Designing a minibinder for a CYTH domain-containing protein from Sphingomonadaceae

Target sequence: MLIEDLYLSGTRFRLRRMTDSGSGEIACKLAKKYEADDPLARAMVNAYLTPEEHAVFAALPGRPIVKRRYPVMAEGAEFGVDLFAGNLDGLVLAEIEAPNAAALAAIPIPSWTVREVSYDPLYQGGSLAALDRTGALALIAGL

Starting binder: QKKLSKKKKLNRRRIFLVEDLDKGGNDGKDAYNVILRSDDDDFDEYDVYGDFDLSEFSEDMDEESQKKLIKKIDKFFDEQLKELMKEQ

This is the structural model for those sequences.
Amino acid sequence: MLIEDLYLSGTRFRLRRMTDSGSGEIACKLAKKYEADDPLARAMVNAYLTPEEHAVFAALPGRPIVKRRYPVMAEGAEFGVDLFAGNLDGLVLAEIEAPNAAALAAIPIPSWTVREVSYDPLYQGGSLAALDRTGALALIAGL
Amino acid sequence: QKKLSKKKKLNRRRIFLVEDLDKGGNDGKDAYNVILRSDDDDFDEYDVYGDFDLSEFSEDMDEESQKKLIKKIDKFFDEQLKELMKEQ
Repeated sequence: MLIEDLYLSGTRFRLRRMTDSGSGEIACKLAKKYEADDPLARAMVNAYLTPEEHAVFAALPGRPIVKRRYPVMAEGAEFGVDLFAGNLDGLVLAEIEAPNAAALAAIPIPSWTVREVSYDPLYQGGSLAALDRTGALALIAGL
Repeated sequence: QKKLSKKKKLNRRRIFLVEDLDKGGNDGKDAYNVILRSDDDDFDEYDVYGDFDLSEFSEDMDEESQKKLIKKIDKFFDEQLKELMKEQ
């Protein structure tokens, strides 16, 4: 799957276009993460877009991220492995979701992984989008 | 028309750093190495379907129009979240 993100400058919005590598099917959405001290206010809202709506929003100022996401079966679970391109070329992240913390903790560490970065704010999409190439290379090298 | 859809995704996410694919020692395997640990990184995810009136905006919009569009989007999202929270 090809993922093309635009992190809209000065906002908490992420514009995303997803292209299925096999079918060529395209899906567009605009997302906002709501951060707050209250755990109940930590919502993410996704609005699905027509291609015409996406085109207007894509003209807004923002910072792009381009990556390819591959499903990888490991430890009886499906990981999403993201291969970043362009400014972040050489960065590879794997992610997995589960319904709760206990289910996540039960997943054994895959032998092909180096370090968990779930709690490092530098690896969040908005932070990655803000890096220039020099900063991106420093982050990748610090593995 | 009811444009709200509530898609509750109670997923927590773990993110792993994977080493450079070009490193040796990958004998037909991916050259990935990550250290896992669990923690709370959860957002309740909601899917909605927008009906944005964009007739006054274009791909050539000036900075004032950009700010106006962002305000419109922000208002839409905040209203959707507010409606979703009322269904408790």

All structures and binding outcomes here are computed predictions, not measurements.

1. What does R12L/N33K/M61K/L81M do to the starting binder, our first template? Binder R12 lies against target N100 and A101, N33 pairs its backbone with target W112 and V114, M61 rests on target V56, A59 and L60, and helical L81 meets target Y34 and V45. The set is disfavored by the calculation, so the template stays. L12 keeps the old contacts and M81 trades target V45 for A43, but K33 moves its pairing to target V92 and K61 only grazes target A59. Putting lysine on a nonpolar patch is a plausible cost, though this trial cannot single it out.

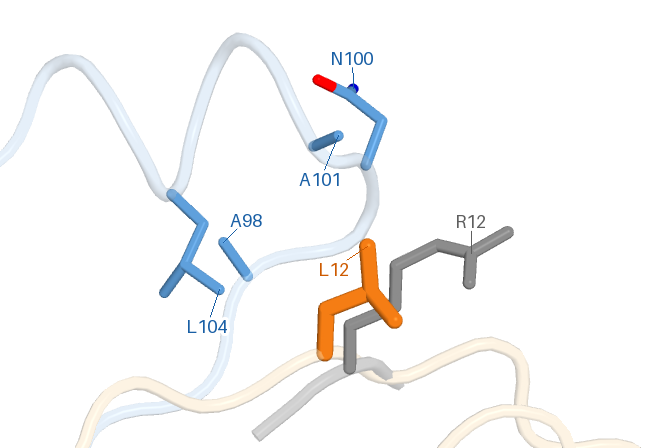
R12L beside target A98, N100, A101 and L104, with the old side chain gray, the new one orange and target residues blue. These views use one predicted model apiece and draw its polar contacts as dashes; only those that persist from model to model count as bonds in the text.

2. How does I15L/F52H/E59H/F77Y fare? In the binder's loops, I15 touches target L93, E95 and V117, F52 covers target A47, L49, E53 and F57, and E59 meets target A55; helical F77 nestles among target residues including F13, L30 and V45. These substitutions are predicted to diminish binding and are dropped. Y77 keeps its neighbors and adds hydrogen bonds to the target backbone, but L15 leaves target L93 and E95, H59 makes only glancing contact, and H52 has just a hydrogen bond to target E53. Lost nonpolar packing may outweigh the new bonds.

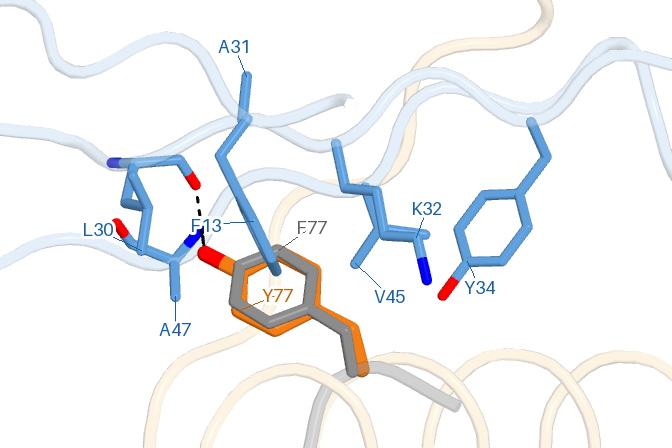
F77Y among target F13, L30, K32, Y34, V45 and A47.

3. What about N33F/L36Y/F52I/E59F? Binder N33, F52 and E59 hold the contacts described above, while L36, on the binder's first strand, brushes target I109 and E116. The calculation shows no clear preference, and the template stands. All four new side chains touch the target only lightly, while binder L81 picks up target L40 and A43. That gain may offset the losses, but the contacts do not fully explain the tie.

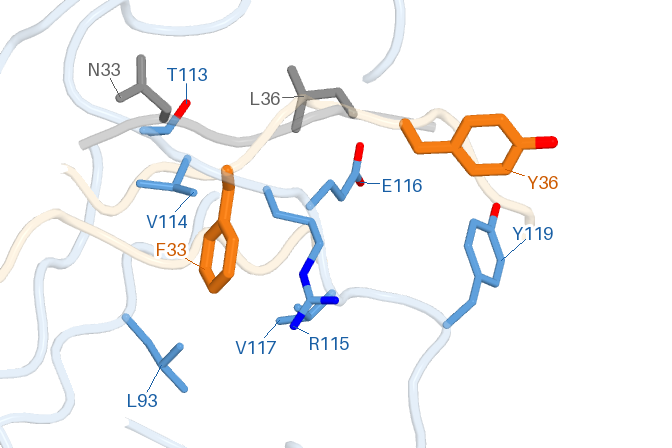
N33F/L36Y near target L93, V114, E116 and Y119, with the old binder overlaid on the new pose.

4. Does I15V alone matter? Besides touching target L93, E95 and V117, binder I15 makes backbone hydrogen bonds to target V117 and S118. Predicted binding is about the same, so isoleucine stays. Valine preserves all these contacts, suggesting that a smaller branched side chain suffices here.

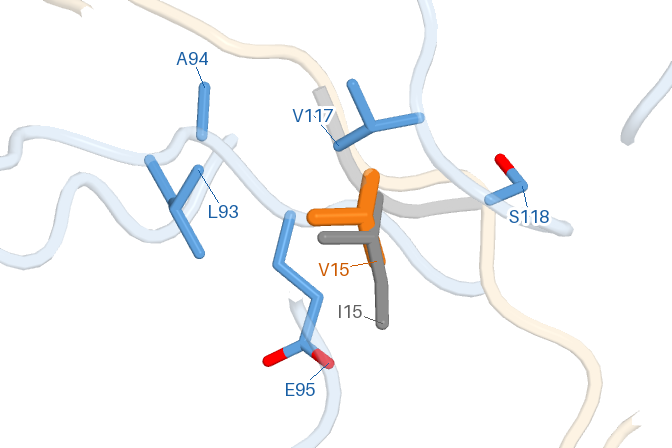
I15V beside target L93, E95, V117 and S118.

5. What follows from L21F, at a binder loop residue that skims target V92? The substitution is neither favored nor disfavored, and is not kept. F21 finds no lasting contact with the target, so the ring probably has little to contribute.

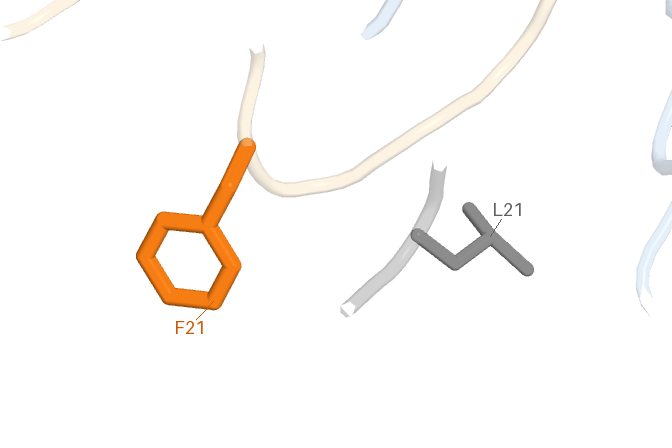
L21F, with the old binder overlaid on the new pose and no target residue near enough to draw.

6. And L17V? This binder loop leucine lies against target L93 and L143 and pairs its backbone with target V114 and R115. The prediction hardly moves, leaving the template as it is. Valine retains those contacts and adds packing with target V114, V117 and Y123, but binder Y32, N33 and V34 each lose some packing, perhaps cancelling the gain.

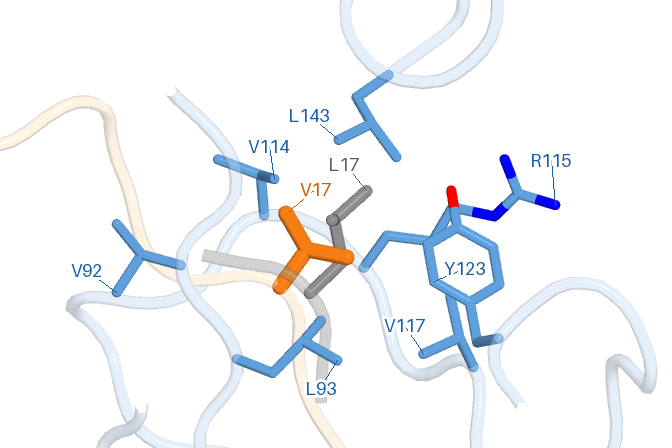
L17V among target L93, V114, R115, V117, Y123 and L143.

7. What happens with F16Y/N26I/I35V/D40I? Binder F16, in a loop, touches target F79, A94 and T113, and I35, on the first strand, touches target V114 and R115; N26 and D40 have no stable partners. The combination is predicted to boost binding and becomes the template. Y16 now reaches target I109, P110 and E116, while V35 pairs its backbone with target V92 and leans on target L93. I26 and I40 merely brush target V72 and L104, respectively. Since binder V18 gives up its own pairing with target V92, a rearranged strand may underlie the gain, but no single substitution can take the credit.

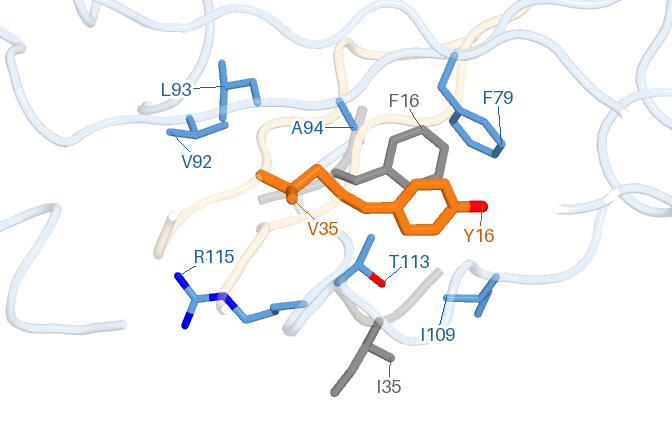
F16Y/I35V with target F79, V92, L93, A94, I109 and T113.

8. How does this template respond to R13K? Binder R13, in a loop, lies along target I96 and forms a salt bridge with target E97. Binding is predicted to change little, and arginine is retained. The pose shifts, K13 has no persistent contact, and binder N33 gains target L143. The salt bridge therefore seems dispensable, or is compensated in the new pose.

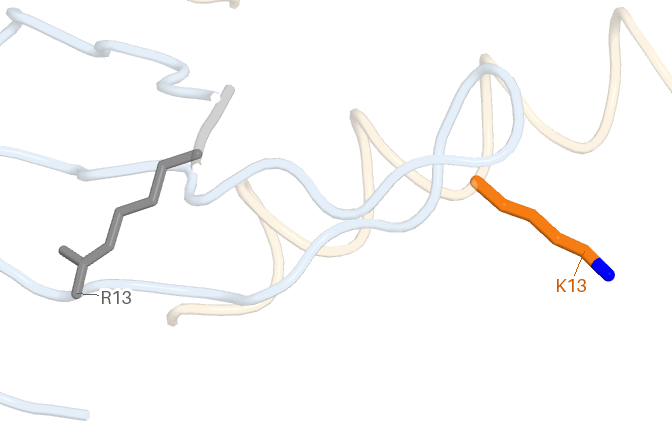
R13K, with the old binder superimposed on the new pose and no target residue close enough to show.

9. Does D44S make a difference on the binder's second strand, where D44 pairs its backbone with target M44? The calculation rates the two about equally, so the template is unchanged. Serine makes the same pairing, which suggests that this position works mainly through its main chain.

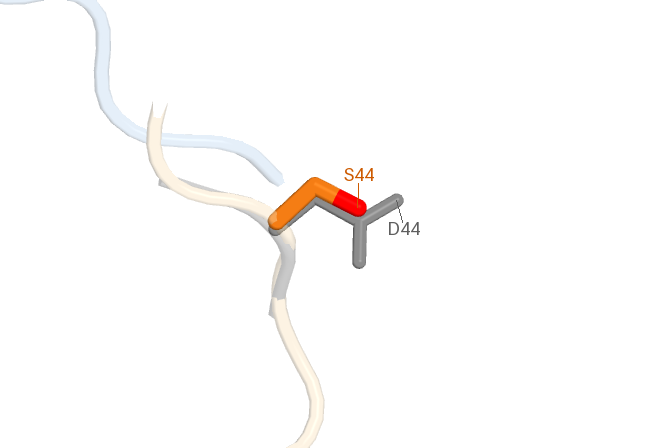
D44S, with no target residue near enough to draw.

10. What of V35N, where binder V35 pairs with target V92 and rests against target L93? This substitution is disfavored by the calculation, and valine stays. The pose shifts, leaving N35 in faint contact with target M1 and D20. Asparagine is polar and less suited to a β-strand than valine or the original isoleucine, which probably makes it a poor fit for this nonpolar stretch.

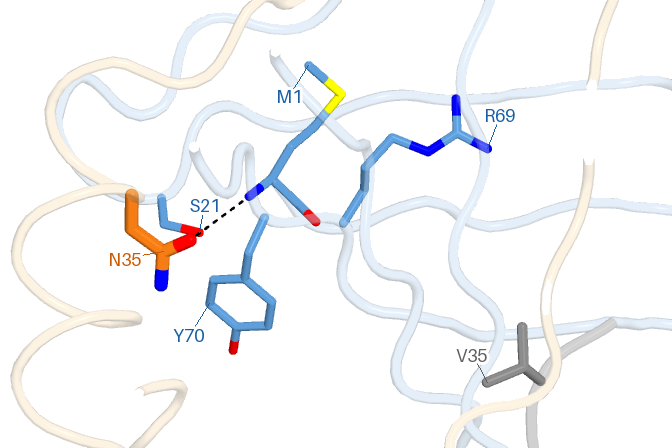
V35N near target M1, S21, R69 and Y70, with the old binder overlaid on the new pose.

11. What does G50L bring? Binder G50, in the loop after the second strand, only grazes target Y48 and E53. The substitution is favored by the calculation and joins the template. L50 settles against target L49, E53 and F57, while binder F52 lets go of target L49 and F57 and loses its hydrogen bond to target E53. Elsewhere, binder V34 gains target A94. Leucine seems to cover this largely nonpolar patch more effectively from position 50 than phenylalanine does from 52.

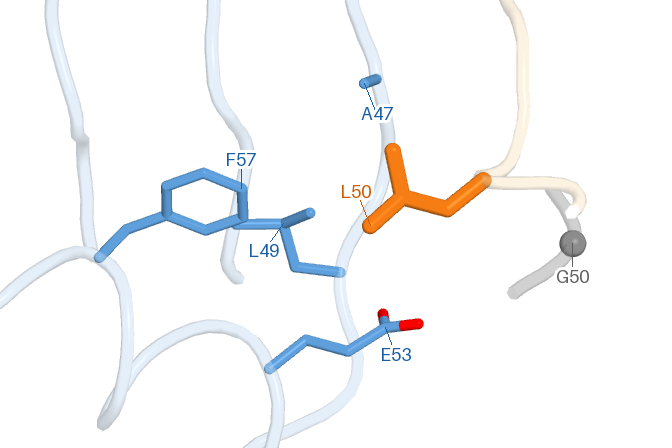
G50L beside target A47, L49, E53 and F57, with the old binder superimposed on the new pose.

12. Where does L36E/F43E/D44I/V48I lead? In the current template, binder L36 sits among target F79, A94, I109 and T113 and pairs its backbone with target R115 and V117. F43 touches target K33, E35, R42 and A43, D44 pairs with target M44, and V48 meets target V45 and A47. The set is predicted to diminish binding and is discarded. In a shifted pose, I44 and I48 preserve the old contacts, but E36 disengages and E43 only skims target R42. Replacing well-packed hydrophobic side chains with charges is the likeliest cause, though neither glutamate is tested alone.

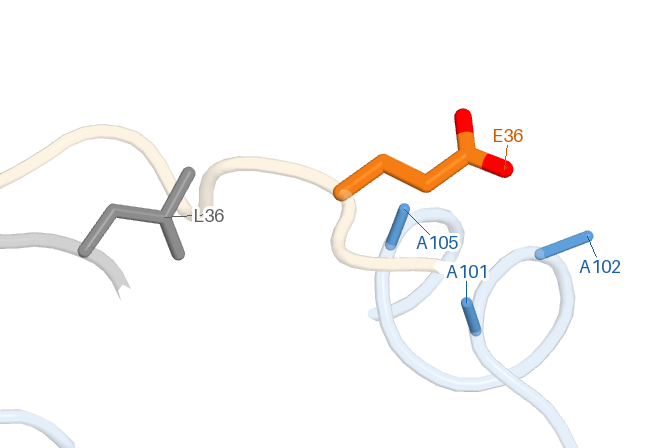
L36E near target A101, A102 and A105, with the old binder overlaid on the new pose.

13. How about L21Y/R37I/S38H/D41N? Binder L21 is off the interface, R37 pairs with target A94 and I96 and forms a salt bridge with target E95, S38 touches target L104, and D41 pairs with target A98 beside the like-charged target E97. Predicted binding holds level, and none is adopted. Y21 remains free, I37 keeps the pairing and trades the salt bridge for packing with target V117 and Y123, and H38 hydrogen-bonds to target E116. N41 removes the like charge but loses its pairing, so gains and losses may balance.

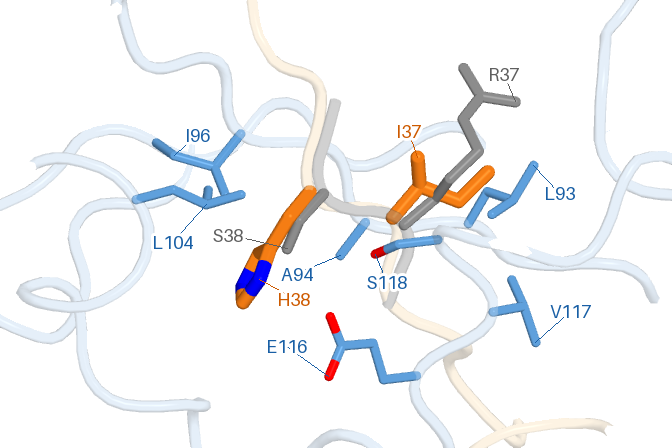
R37I/S38H among target L93, A94, I96, L104, E116 and V117.

14. What is the effect of L10N/E19M/L54M/E59L, all in binder loops? L10 and E19 lack stable partners, L54 rests on target E53, V56 and F57, and E59 meets target A55. The calculation disfavors the set, so the template stands. N10 and M19 make only fleeting contact, L59 still meets target A55, and M54 loses target E53. Binder V34 and I70 also lose target A94 and L60, respectively. Looser packing may be responsible, but the contacts reveal no clear culprit.

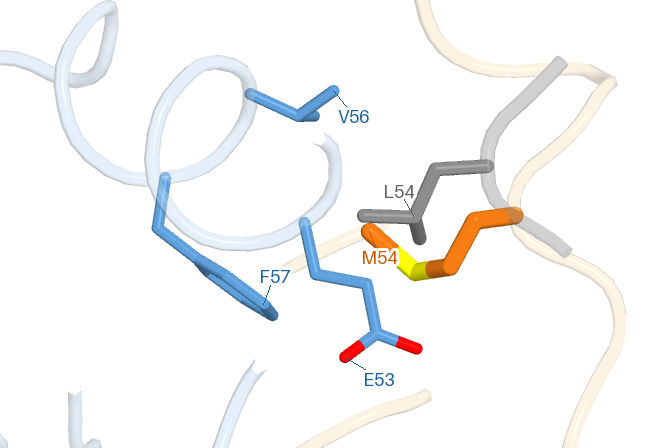
L54M against target E53, V56 and F57.

15. How does I15V behave in this template, where binder I15 no longer has a lasting target contact? Again there is no appreciable change in predicted binding, and isoleucine stays. V15 is equally unengaged, which probably explains the indifference.

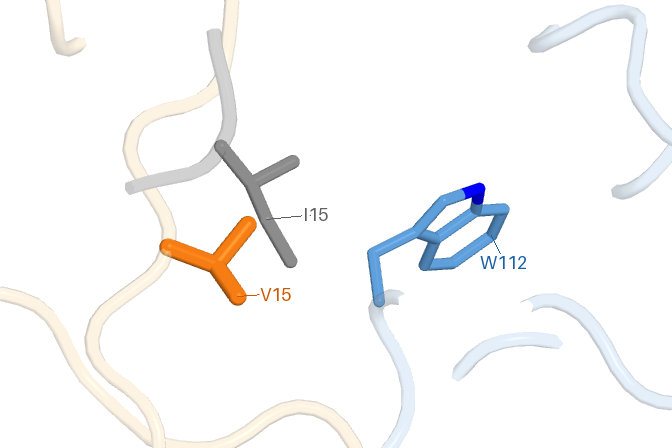
I15V near target W112.

16. What comes of E19K/D44I/V48I/L81F? Binder E19 is free, D44 and V48 pair with the target strand running from M44 to Y48, and L81 fits among target Y34, L40, A43 and V45. The combination is predicted to diminish binding and is not kept. The pose shifts: K19 reaches target V114 and both isoleucines maintain the pairing, but F81 loses target L40 and V45, and binder V34 and V35 lose packing too. The ring may fit poorly, although D44I/V48I also appears in disfavored trial 12 and cannot be ruled out.

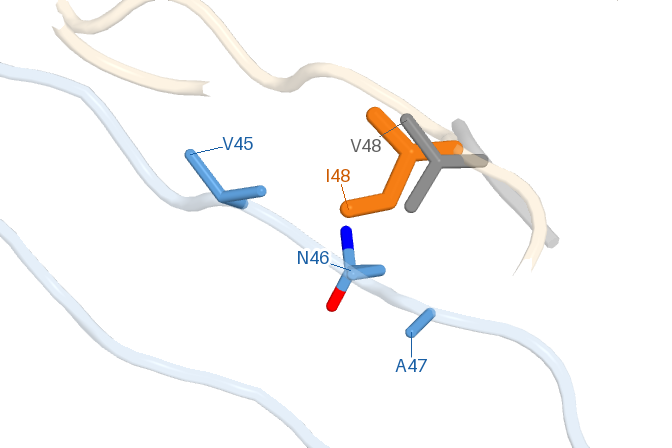
V48I beside target V45, N46 and A47.

The best design carries F16Y/N26I/I35V/D40I from trial 7 and G50L from trial 11. The calculation favors it over the start by a large margin, with moderate confidence in the modelled interface.

Final binder: QKKLSKKKKLNRRRIYLVEDLDKGGIDGKDAYNVVLRSDIDDFDEYDVYLDFDLSEFSEDMDEESQKKLIKKIDKFFDEQLKELMKEQ

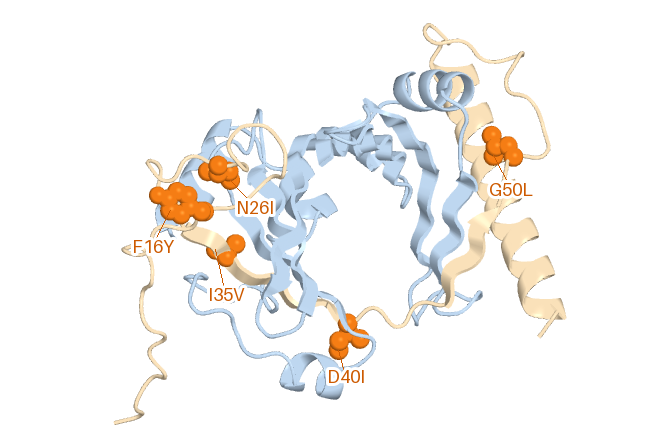
The final complex, with the target pale blue, the binder pale orange and side chains that differ from the start as orange spheres.

What, then, does this target want from a binder? The predictions favor backbone pairing at two sites, supported by nonpolar side chains. In the final model, binder residues 34 to 41 run along target V92 to A98 and V114 to S118, taking over a site first held largely by binder residues 12 to 18. Here the favored design has valines at 34 and 35 and a leucine at 36 that reaches target F79 and I109, while 37 and 38 appear more tolerant. Binder residues 44 to 48 pair with target M44 to Y48, with aromatic binder F43 alongside and either aspartate or serine at 44.

The predictions also favor hydrophobic cover for the target's helix and its surroundings. Binder L50 against target L49 and F57 is the clearest single gain, and binder L54, M61, L69, I70, I73, F77 and L81 extend that cover across target V56, L60, F13, L30 and V45. Acidic binder D74 and D78 meet target K32, and binder D42 meets target R42. Asparagine at binder position 35 is best avoided. On the weaker evidence of grouped substitutions, so are charges at 36, 43 and 61 and replacements for leucine at 81.